The surface this nanobody covers is mostly helical: a stretch near the target's N-terminus, the loop that follows it, and two segments toward the C-terminus. The target is an MmcQ/YjbR family DNA-binding protein from Lacibacter luteus. Every structure and binding effect here is computed, and nothing has been measured.

The target sequence: MISNKDFCAMLLSFAEVKEEPHFDKRSFRVKKKIVATLDELNQTACVKLTATEQSVYCLIDETIIKAVPNKWGLQGWTFIYLKKIKKNLLYDVIVSSYCSVAPRSLAQQYLK

The starting nanobody: EVQLVESGGGLVQAGGSLRLSCVASGIDLSNSQLAWYRQPPGNERDWVATIRKEGTYYADSVKGRFTVSRDNAKNTLYLQMNSLEPEDTATYYCWDAKNIIWGQGTLVTVSS

In silico complex, binder last:
């Protein structure tokens, strides 16, 4: 289980990530683009992934990582259930989301 | 087992300097994302700085005054704090993004 506070700490530790309100949720953005949103009440995050990454992560366990069930899911938006996800998998997913939306100059430092 | 232990906090006059240490065990510093956070009395924890192999990043409020560094031989992270102001008074925490592990914290009090 990953707490809302620990999730936020992870996101804020990424280069140039800033928190902003997003409707009734919290959002974490790099250069105004959303890396992740957090629904605190449901302990559910939403991240942007490439189609390939979304497919790979969802195959691990759809009860933990699942594409959003509408057109947003087709565009790469993906739910992460913080009550179930393990911390090292979460870090890898956040790196993937960050690199999919950040400028290349920032993303390059997180690439293998 | 991952463990982080901070030290070096204390009382310092405004304009002074202080160096914090965070001894890490069970962490490969060459492939880590470590950060300093601080919690002012009665407030939430605020991000201060992040260090990775590829670079360092700082909150706007500390840029030019604080420097994060590491000594791989001692498996230790440092935070050099210069030109301290009363607003820098807080408990400072070392944090590991990949393992979601906090140190116990070390108190810094900056008197005017």
């Amino acid at each position: 289980m990953i707490s809302n506070k620990d999730f936020c700490a992870m996101l804020l530790s990424f280069a140039e990530v800033k928190e902003e309100p997003h409707f009734d949720k919290r959002s974490f953005r790099v250069k105004k683009k959303i890396v992740a949103t957090l629904d605190e009440l449901n302990q559910t995050a939403c991240v942007k992934l490439t189609a390939t990454e979304q497919s790979v992560y969802c195959l691990i366990d759809e009860t933990i990582i699942k594409a959003v069930p509408n057109k947003w899911g087709l565009q790469g938006w993906t739910f992460i259930y913080l009550k179930k996800i393990k911390k090292n998998l979460l870090y890898d997913v956040i790196v993937s989301s960050y690199c999919s939306v950040a400028p290349r100059s920032l993303a390059q430092q997180y690439l293998k | 087992e991952v463990q982080l232990v901070e030290s070096g906090g204390g009382l310092v006059q405004a304009g002074g300097s202080l160096r914090l240490s965070c001894v890490a065990s069970g962490i490969d510093l060459s492939n880590s994302q470590l950060a300093w956070y601080r919690q002012p009395p009665g407030n939430e924890r605020d991000w201060v700085a992040t260090i990775r192999k590829e670079g360092t990043y700082y909150a706007d409020s500390v840029k030019g005054r604080f420097t994060v560094s590491r000594d791989n031989a001692k498996n230790t992270l440092y935070l050099q704090m210069n030109s301290l102001e009363p607003e820098d008074t807080a408990t400072y925490y070392c944090w590991d993004a990949k393992n979601i592990i906090w140190g116990q914290g070390t108190l810094v009090t900056v008197s005017s």

Numbering runs sequentially along each chain, with no antibody scheme. The binder's CDR1 meets target Ser13 and Tyr91, its CDR2 reaches Ala15, Gln109 and Tyr110, and its CDR3 lies across Ala9, Met10, Lys87 and Tyr91. Each mutant is built from and compared with the incumbent, the best design so far.

## Lys98Arg

Does Lys98Arg make the nanobody bind better? No, predicted binding is far worse. In CDR3, both side chains rest against target Tyr91. Arginine adds a salt bridge to target Asp92, but binder Gln33 stops packing against Tyr91, so the new charge pair may come at a neighbor's expense.

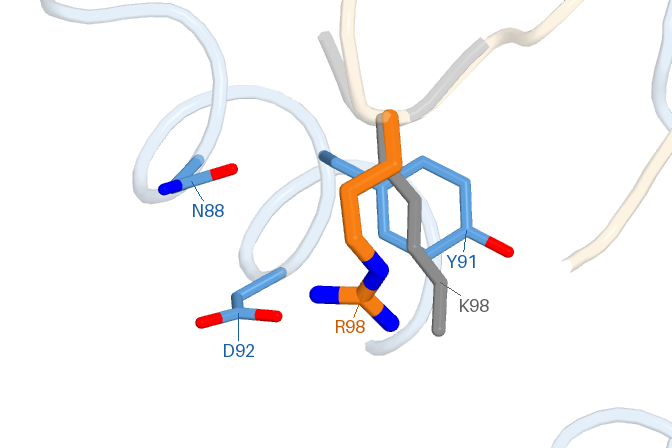
Lys98Arg beside target Asn88, Tyr91 and Asp92, with the old side chain gray, the new one orange and target residues blue. The close-ups each come from a single predicted structure, whose polar contacts are dashed; the text goes by what most predictions agree on, which may be fewer bonds.

## Ala97Leu

Is Ala97Leu an upgrade over the incumbent? No, it is a large predicted downgrade. This CDR3 alanine sets its methyl group against target Tyr91. With leucine, the binder cannot be placed reliably, perhaps because a branched side chain has no room.

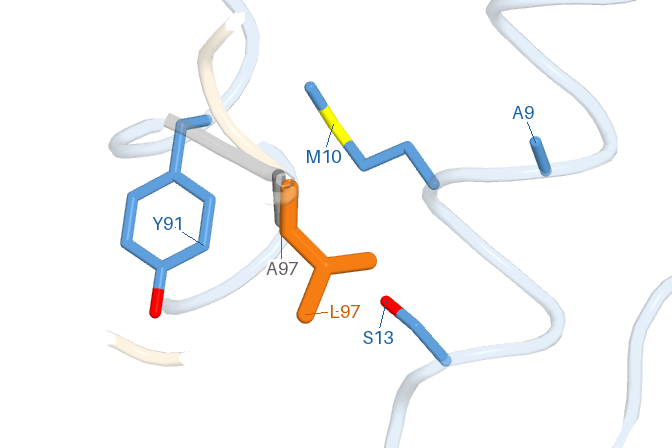
Ala97Leu laid onto the incumbent's pose, near target Ala9, Met10, Ser13 and Tyr91.

## Tyr57Gly

Would Tyr57Gly hurt binding? Yes, it is predicted to hurt badly. In CDR2, Tyr57 lies against target Ala15 and Gln109 and hydrogen-bonds to the latter. Glycine, with no side chain, keeps none of this. Binder Arg52 picks up contacts with both residues but loses its hydrogen bonds to target Tyr91 and the Gln109 backbone.

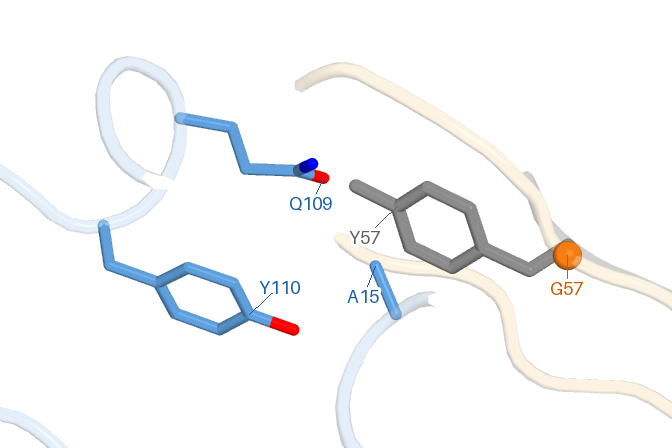
Tyr57Gly with target Ala15, Gln109 and Tyr110.

## Tyr57Val

If we make Tyr57Val, do we lose affinity? Yes, predicted affinity falls sharply, and no convincing complex emerges. Valine is hydrophobic, but it lacks a hydroxyl and is probably too short to span target Ala15 and Gln109 as tyrosine does.

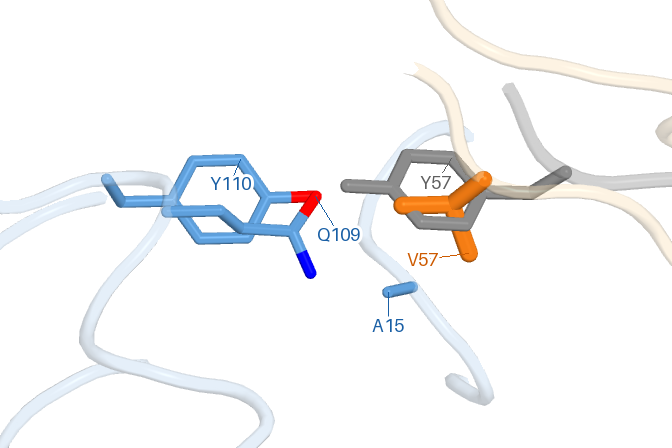
Tyr57Val with target Ala15, Gln109 and Tyr110.

## Ala97Met

Does the Ala97Met mutant bind more tightly than the incumbent? No, modelled binding is far weaker, and the binder's placement is uncertain. Flexible methionine fares poorly just as leucine does, suggesting that size is the problem beside target Tyr91.

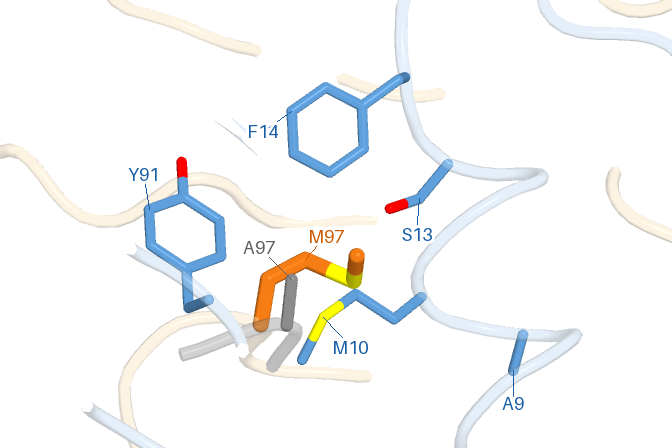
Ala97Met laid onto the incumbent's pose, near target Met10, Ser13, Phe14 and Tyr91.

## Ile101Val

Does Ile101Val improve binding? No, the prediction is far worse. Neither residue makes lasting contact with the target from this CDR3 position, so the contacts do not explain the loss.

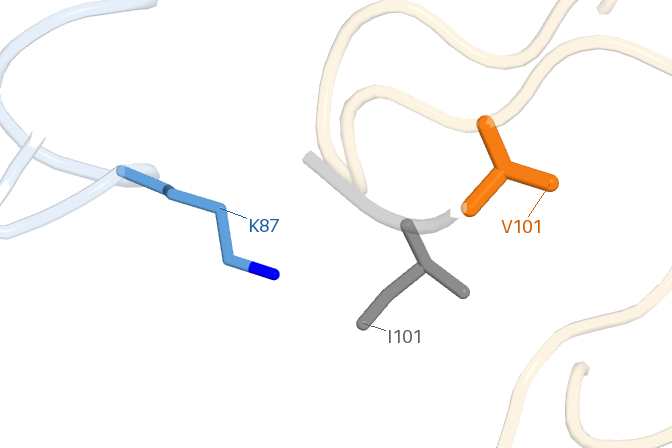
Ile101Val with target Lys87.

## Tyr57Glu

Is Tyr57Glu a step up for binding? No, it is a long step down in the predictions. Glutamate still touches target Ala15 but gives up the packing and hydrogen bond with Gln109, and binder Glu54 loses touch with Gln109 too. Holding Ala15 alone appears insufficient.

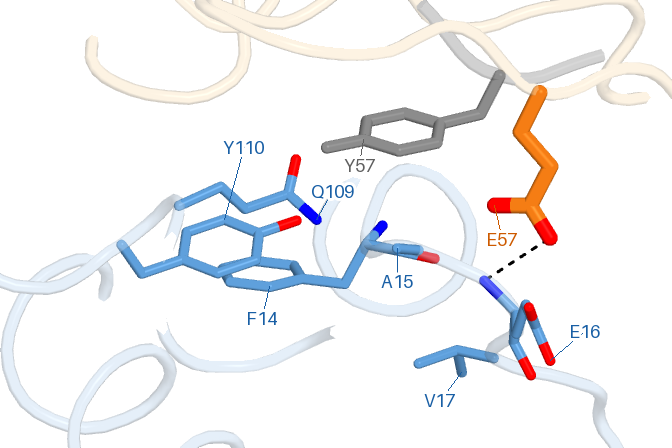
Tyr57Glu with target Ala15, Glu16, Gln109 and their neighbors.

## Lys98Met

Would Lys98Met weaken the nanobody's hold? Yes, it is expected to weaken it greatly. Methionine could in principle mimic the lysine carbon chain that leans on target Tyr91, yet it yields no trustworthy pose. That hints that the charged tip matters too.

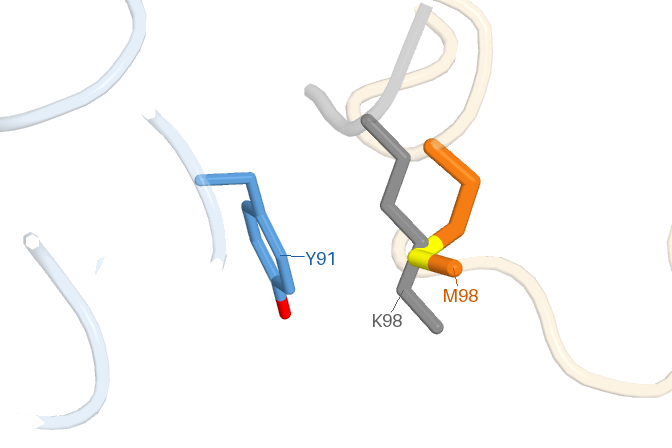
Lys98Met laid onto the incumbent's pose, beside target Tyr91.

## Lys98Glu

Do we lose affinity with Lys98Glu? Yes, computed affinity drops steeply. The side chain beside target Tyr91 becomes shorter and negative, and nearby target Asp92 may repel it, though the modelled complex is too uncertain to show this.

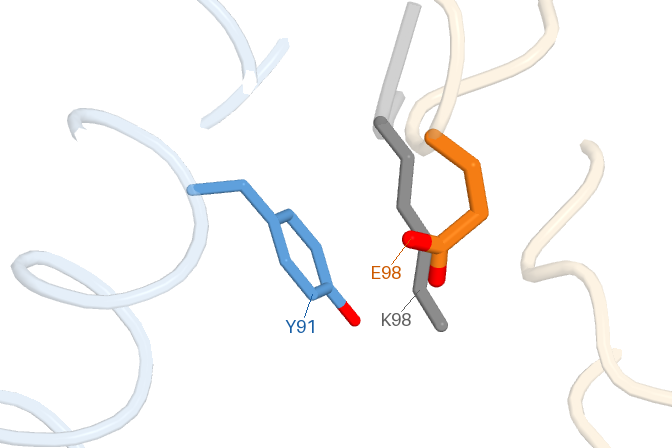
Lys98Glu laid onto the incumbent's pose, beside target Tyr91.

## Tyr57Asp

Does the Tyr57Asp mutant grip the target more tightly? No, predicted binding is weaker. Like glutamate, aspartate keeps target Ala15 and lets go of Gln109. Binder Arg52 gains packing and a hydrogen bond at Gln109, but loses its bonds to that residue's backbone and to target Tyr91. The starting design remains the incumbent.

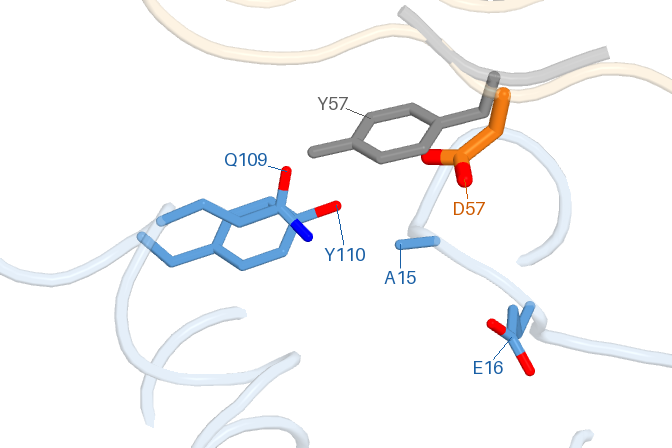
Tyr57Asp with target Ala15, Glu16, Gln109 and Tyr110.

## Gly55Asn

Does Gly55Asn make the nanobody bind better? Yes, predicted binding goes up. This CDR2 glycine has no stable target contact, whereas asparagine settles against target Gln109. Binder Gln33 adds packing with target Phe14 and a hydrogen bond to Tyr110. Binder Arg52 trades its bond to Tyr91 for one to Gln109, while binder Glu54 leaves Gln109.

A small polar side chain plausibly suits the neighboring glutamine, and the surrounding adjustments may contribute as well. Asn55 is carried forward in the new incumbent.

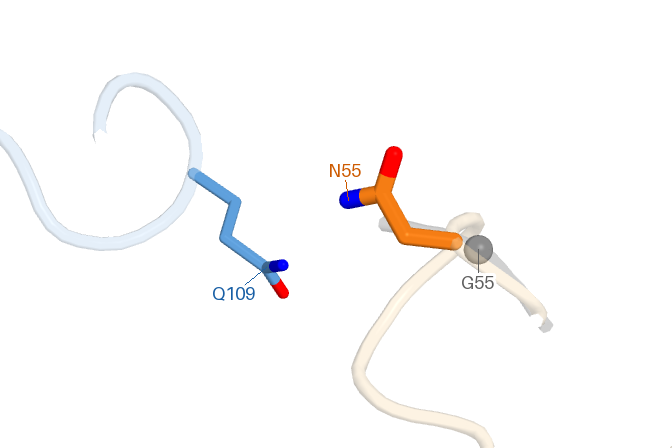
Gly55Asn with target Gln109.

## Ile100Ala

Is Ile100Ala an upgrade over this incumbent? Yes, it is a predicted upgrade. In CDR3, isoleucine touches target Ile2, Asp6, Met10 and Lys87, and alanine keeps only Lys87. Elsewhere, however, binder Tyr37 gains a hydrogen bond to the backbone of target Ser13, and binder Lys53 gains one to the backbone of target Gln109.

Removing bulk may let the whole binder seat better, outweighing the local contacts lost. Ala100 joins Asn55 in the incumbent.

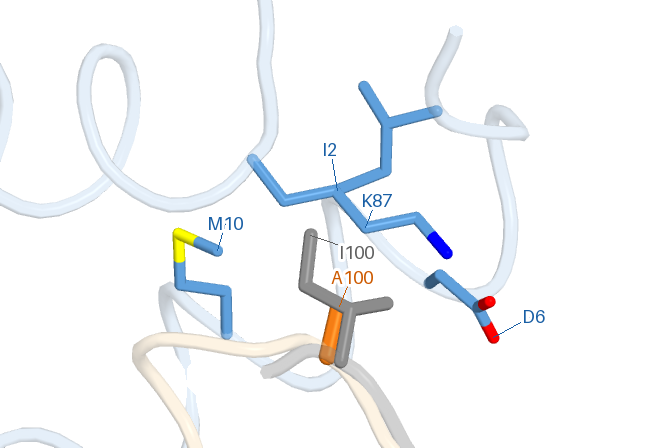
Ile100Ala with target Ile2, Asp6, Met10 and Lys87.

## Ala100Asp

Would Ala100Asp hurt binding? Yes, the predicted damage is large. Alanine sits against target Lys87, which might seem to invite an acid. Instead the binder adopts a different pose, where aspartate forms a salt bridge with target Lys31 and lies near the like-charged Glu16. The original site may tolerate a negative charge poorly.

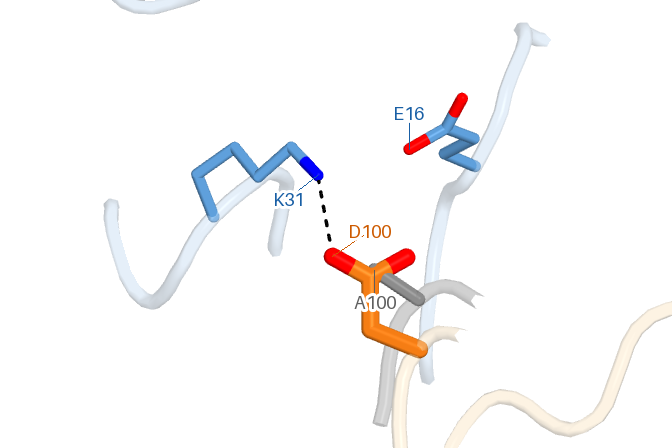
Ala100Asp with target Glu16 and Lys31, the incumbent laid onto the mutant's pose.

## Lys98Arg revisited

If we make Lys98Arg now, do we lose affinity? No, predicted affinity stays about the same. In this incumbent, Lys98 packs against target Asn88 and Tyr91, shares a backbone hydrogen bond with Asn88 and forms a salt bridge with Asp92. Arginine keeps only the packing, which apparently suffices here. The same change is very costly in the starting design, so its effect depends on context. Lysine stays.

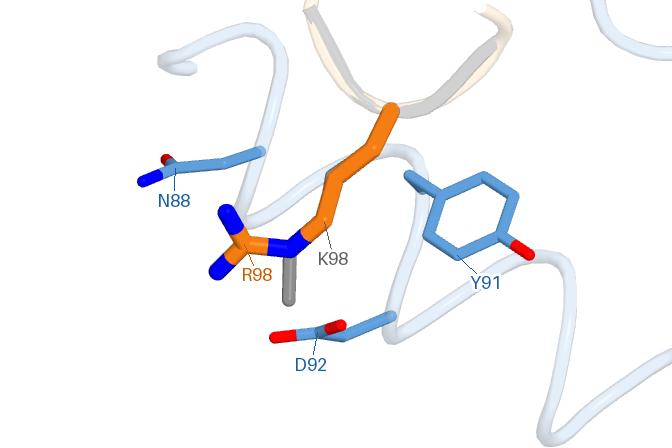
Lys98Arg with target Asn88, Tyr91 and Asp92.

## Trp95Met

Does the Trp95Met mutant bind more tightly? No, computed binding is far weaker. This CDR3 tryptophan covers Asp6, Ala9 and Met10 on the target's N-terminal helix. Methionine gives no dependable binding arrangement, probably because a thin chain cannot replace a broad, rigid ring system.

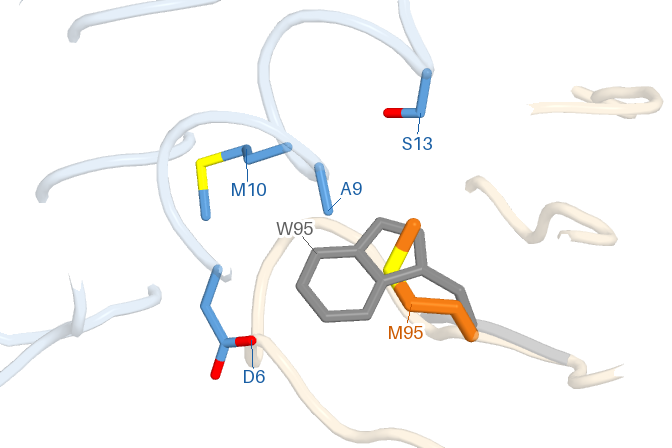
Trp95Met laid onto the incumbent's pose, near target Asp6, Ala9, Met10 and Ser13.

## Gln33Tyr

Does Gln33Tyr improve binding? No, it is predicted to bind far worse. From CDR1, Gln33 hydrogen-bonds to target Ser13, Tyr91 and Tyr110 and nestles against Phe14 and Tyr91. Its amide can both donate and accept hydrogen bonds, and a bulky ring likely cannot fit the same network. The mutant's pose is unresolved.

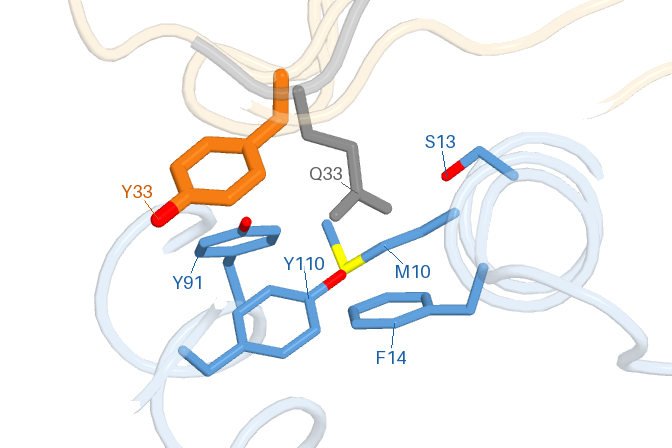
Gln33Tyr laid onto the incumbent's pose, among target Ser13, Phe14, Tyr91 and Tyr110.

## Trp95Asp

Is Trp95Asp an upgrade? No, it is a severe predicted downgrade, with no credible docked position. A small, charged aspartate seems a poor substitute for tryptophan over nonpolar target Ala9 and Met10, and target Asp6 may also repel it.

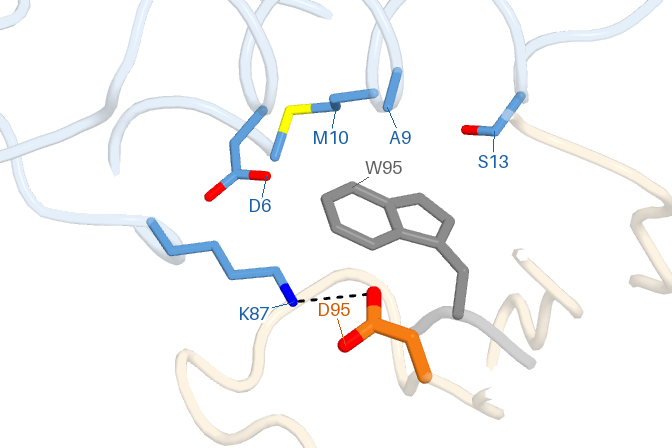
Trp95Asp with target Asp6, Ala9, Met10, Ser13 and Lys87.

## Tyr57Ile

Would Tyr57Ile hurt how the nanobody sticks? Yes, it is predicted to hurt. Isoleucine preserves the contact with target Ala15 but cannot supply tyrosine's hydrogen bond to Gln109, and binder Lys53 loses its bond to the Gln109 backbone. Hydrophobic packing again looks like only part of tyrosine's job.

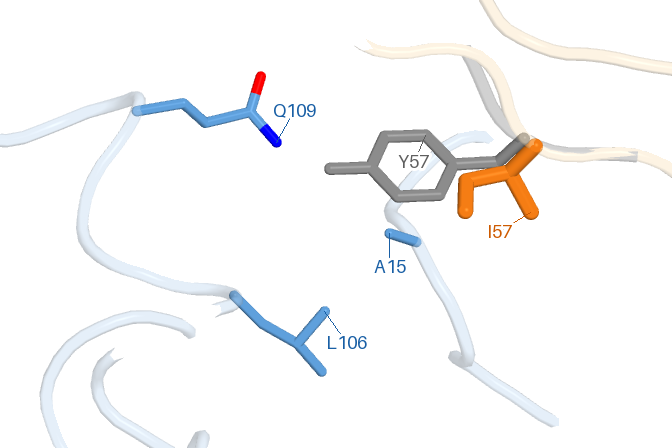
Tyr57Ile with target Ala15, Leu106 and Gln109.

## Arg52Met

Does Arg52Met cost us affinity? Yes, predicted affinity falls. Methionine retains this CDR2 position's packing against target Gln109 and Tyr110 but loses the hydrogen bond to the Gln109 backbone. Binder Asn55 switches from packing to hydrogen bonding with Gln109, and binder Tyr57 adds packing there, apparently without making up for arginine's polar tip.

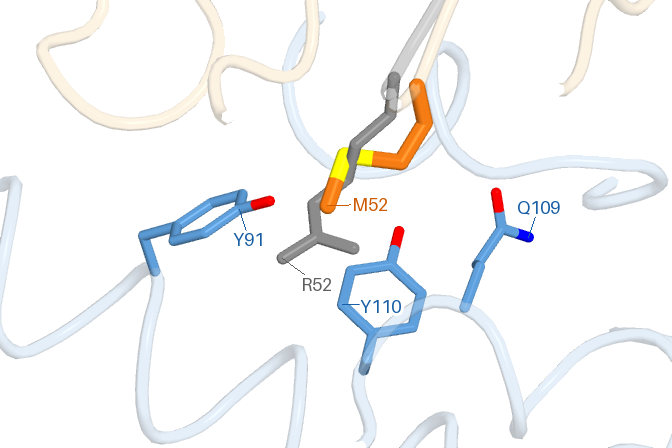
Arg52Met with target Tyr91, Gln109 and Tyr110.

## What this target wants

The best design is Gly55Asn + Ile100Ala, predicted to bind far better than the start, with a confidently modelled interface.

Its sequence: EVQLVESGGGLVQAGGSLRLSCVASGIDLSNSQLAWYRQPPGNERDWVATIRKENTYYADSVKGRFTVSRDNAKNTLYLQMNSLEPEDTATYYCWDAKNAIWGQGTLVTVSS

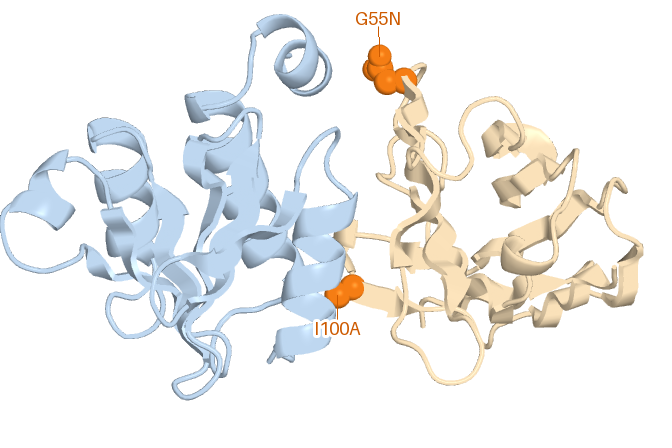
The whole final complex, with the target pale blue, the binder pale orange and the side chains from Gly55Asn + Ile100Ala as orange spheres.

Along the target's N-terminal helix, the predictions favor aromatic cover backed by hydrogen bonds. Binder Trp95 spreads over Asp6, Ala9 and Met10. Binder Tyr37 and Thr50 bond to the helix backbone and Trp102 to target Asp6, although no mutant tests those positions. Binder Gln33 supplies an amide linking target Ser13, Tyr91 and Tyr110.

Around target Gln109, they favor a CDR2 that combines packing with polar groups: Arg52, Asn55 and Tyr57, supported by Lys53. In CDR3, they favor small residues at 97 and 100 and a long, positive side chain at 98, where lysine is the more dependable choice.

The predictions argue against extra bulk at binder positions 33, 97 and 100, acids at 57, 95, 98 and 100, and giving up the rings at 57 and 95. They also favor keeping Ile101, even though it has no steady contact with the target.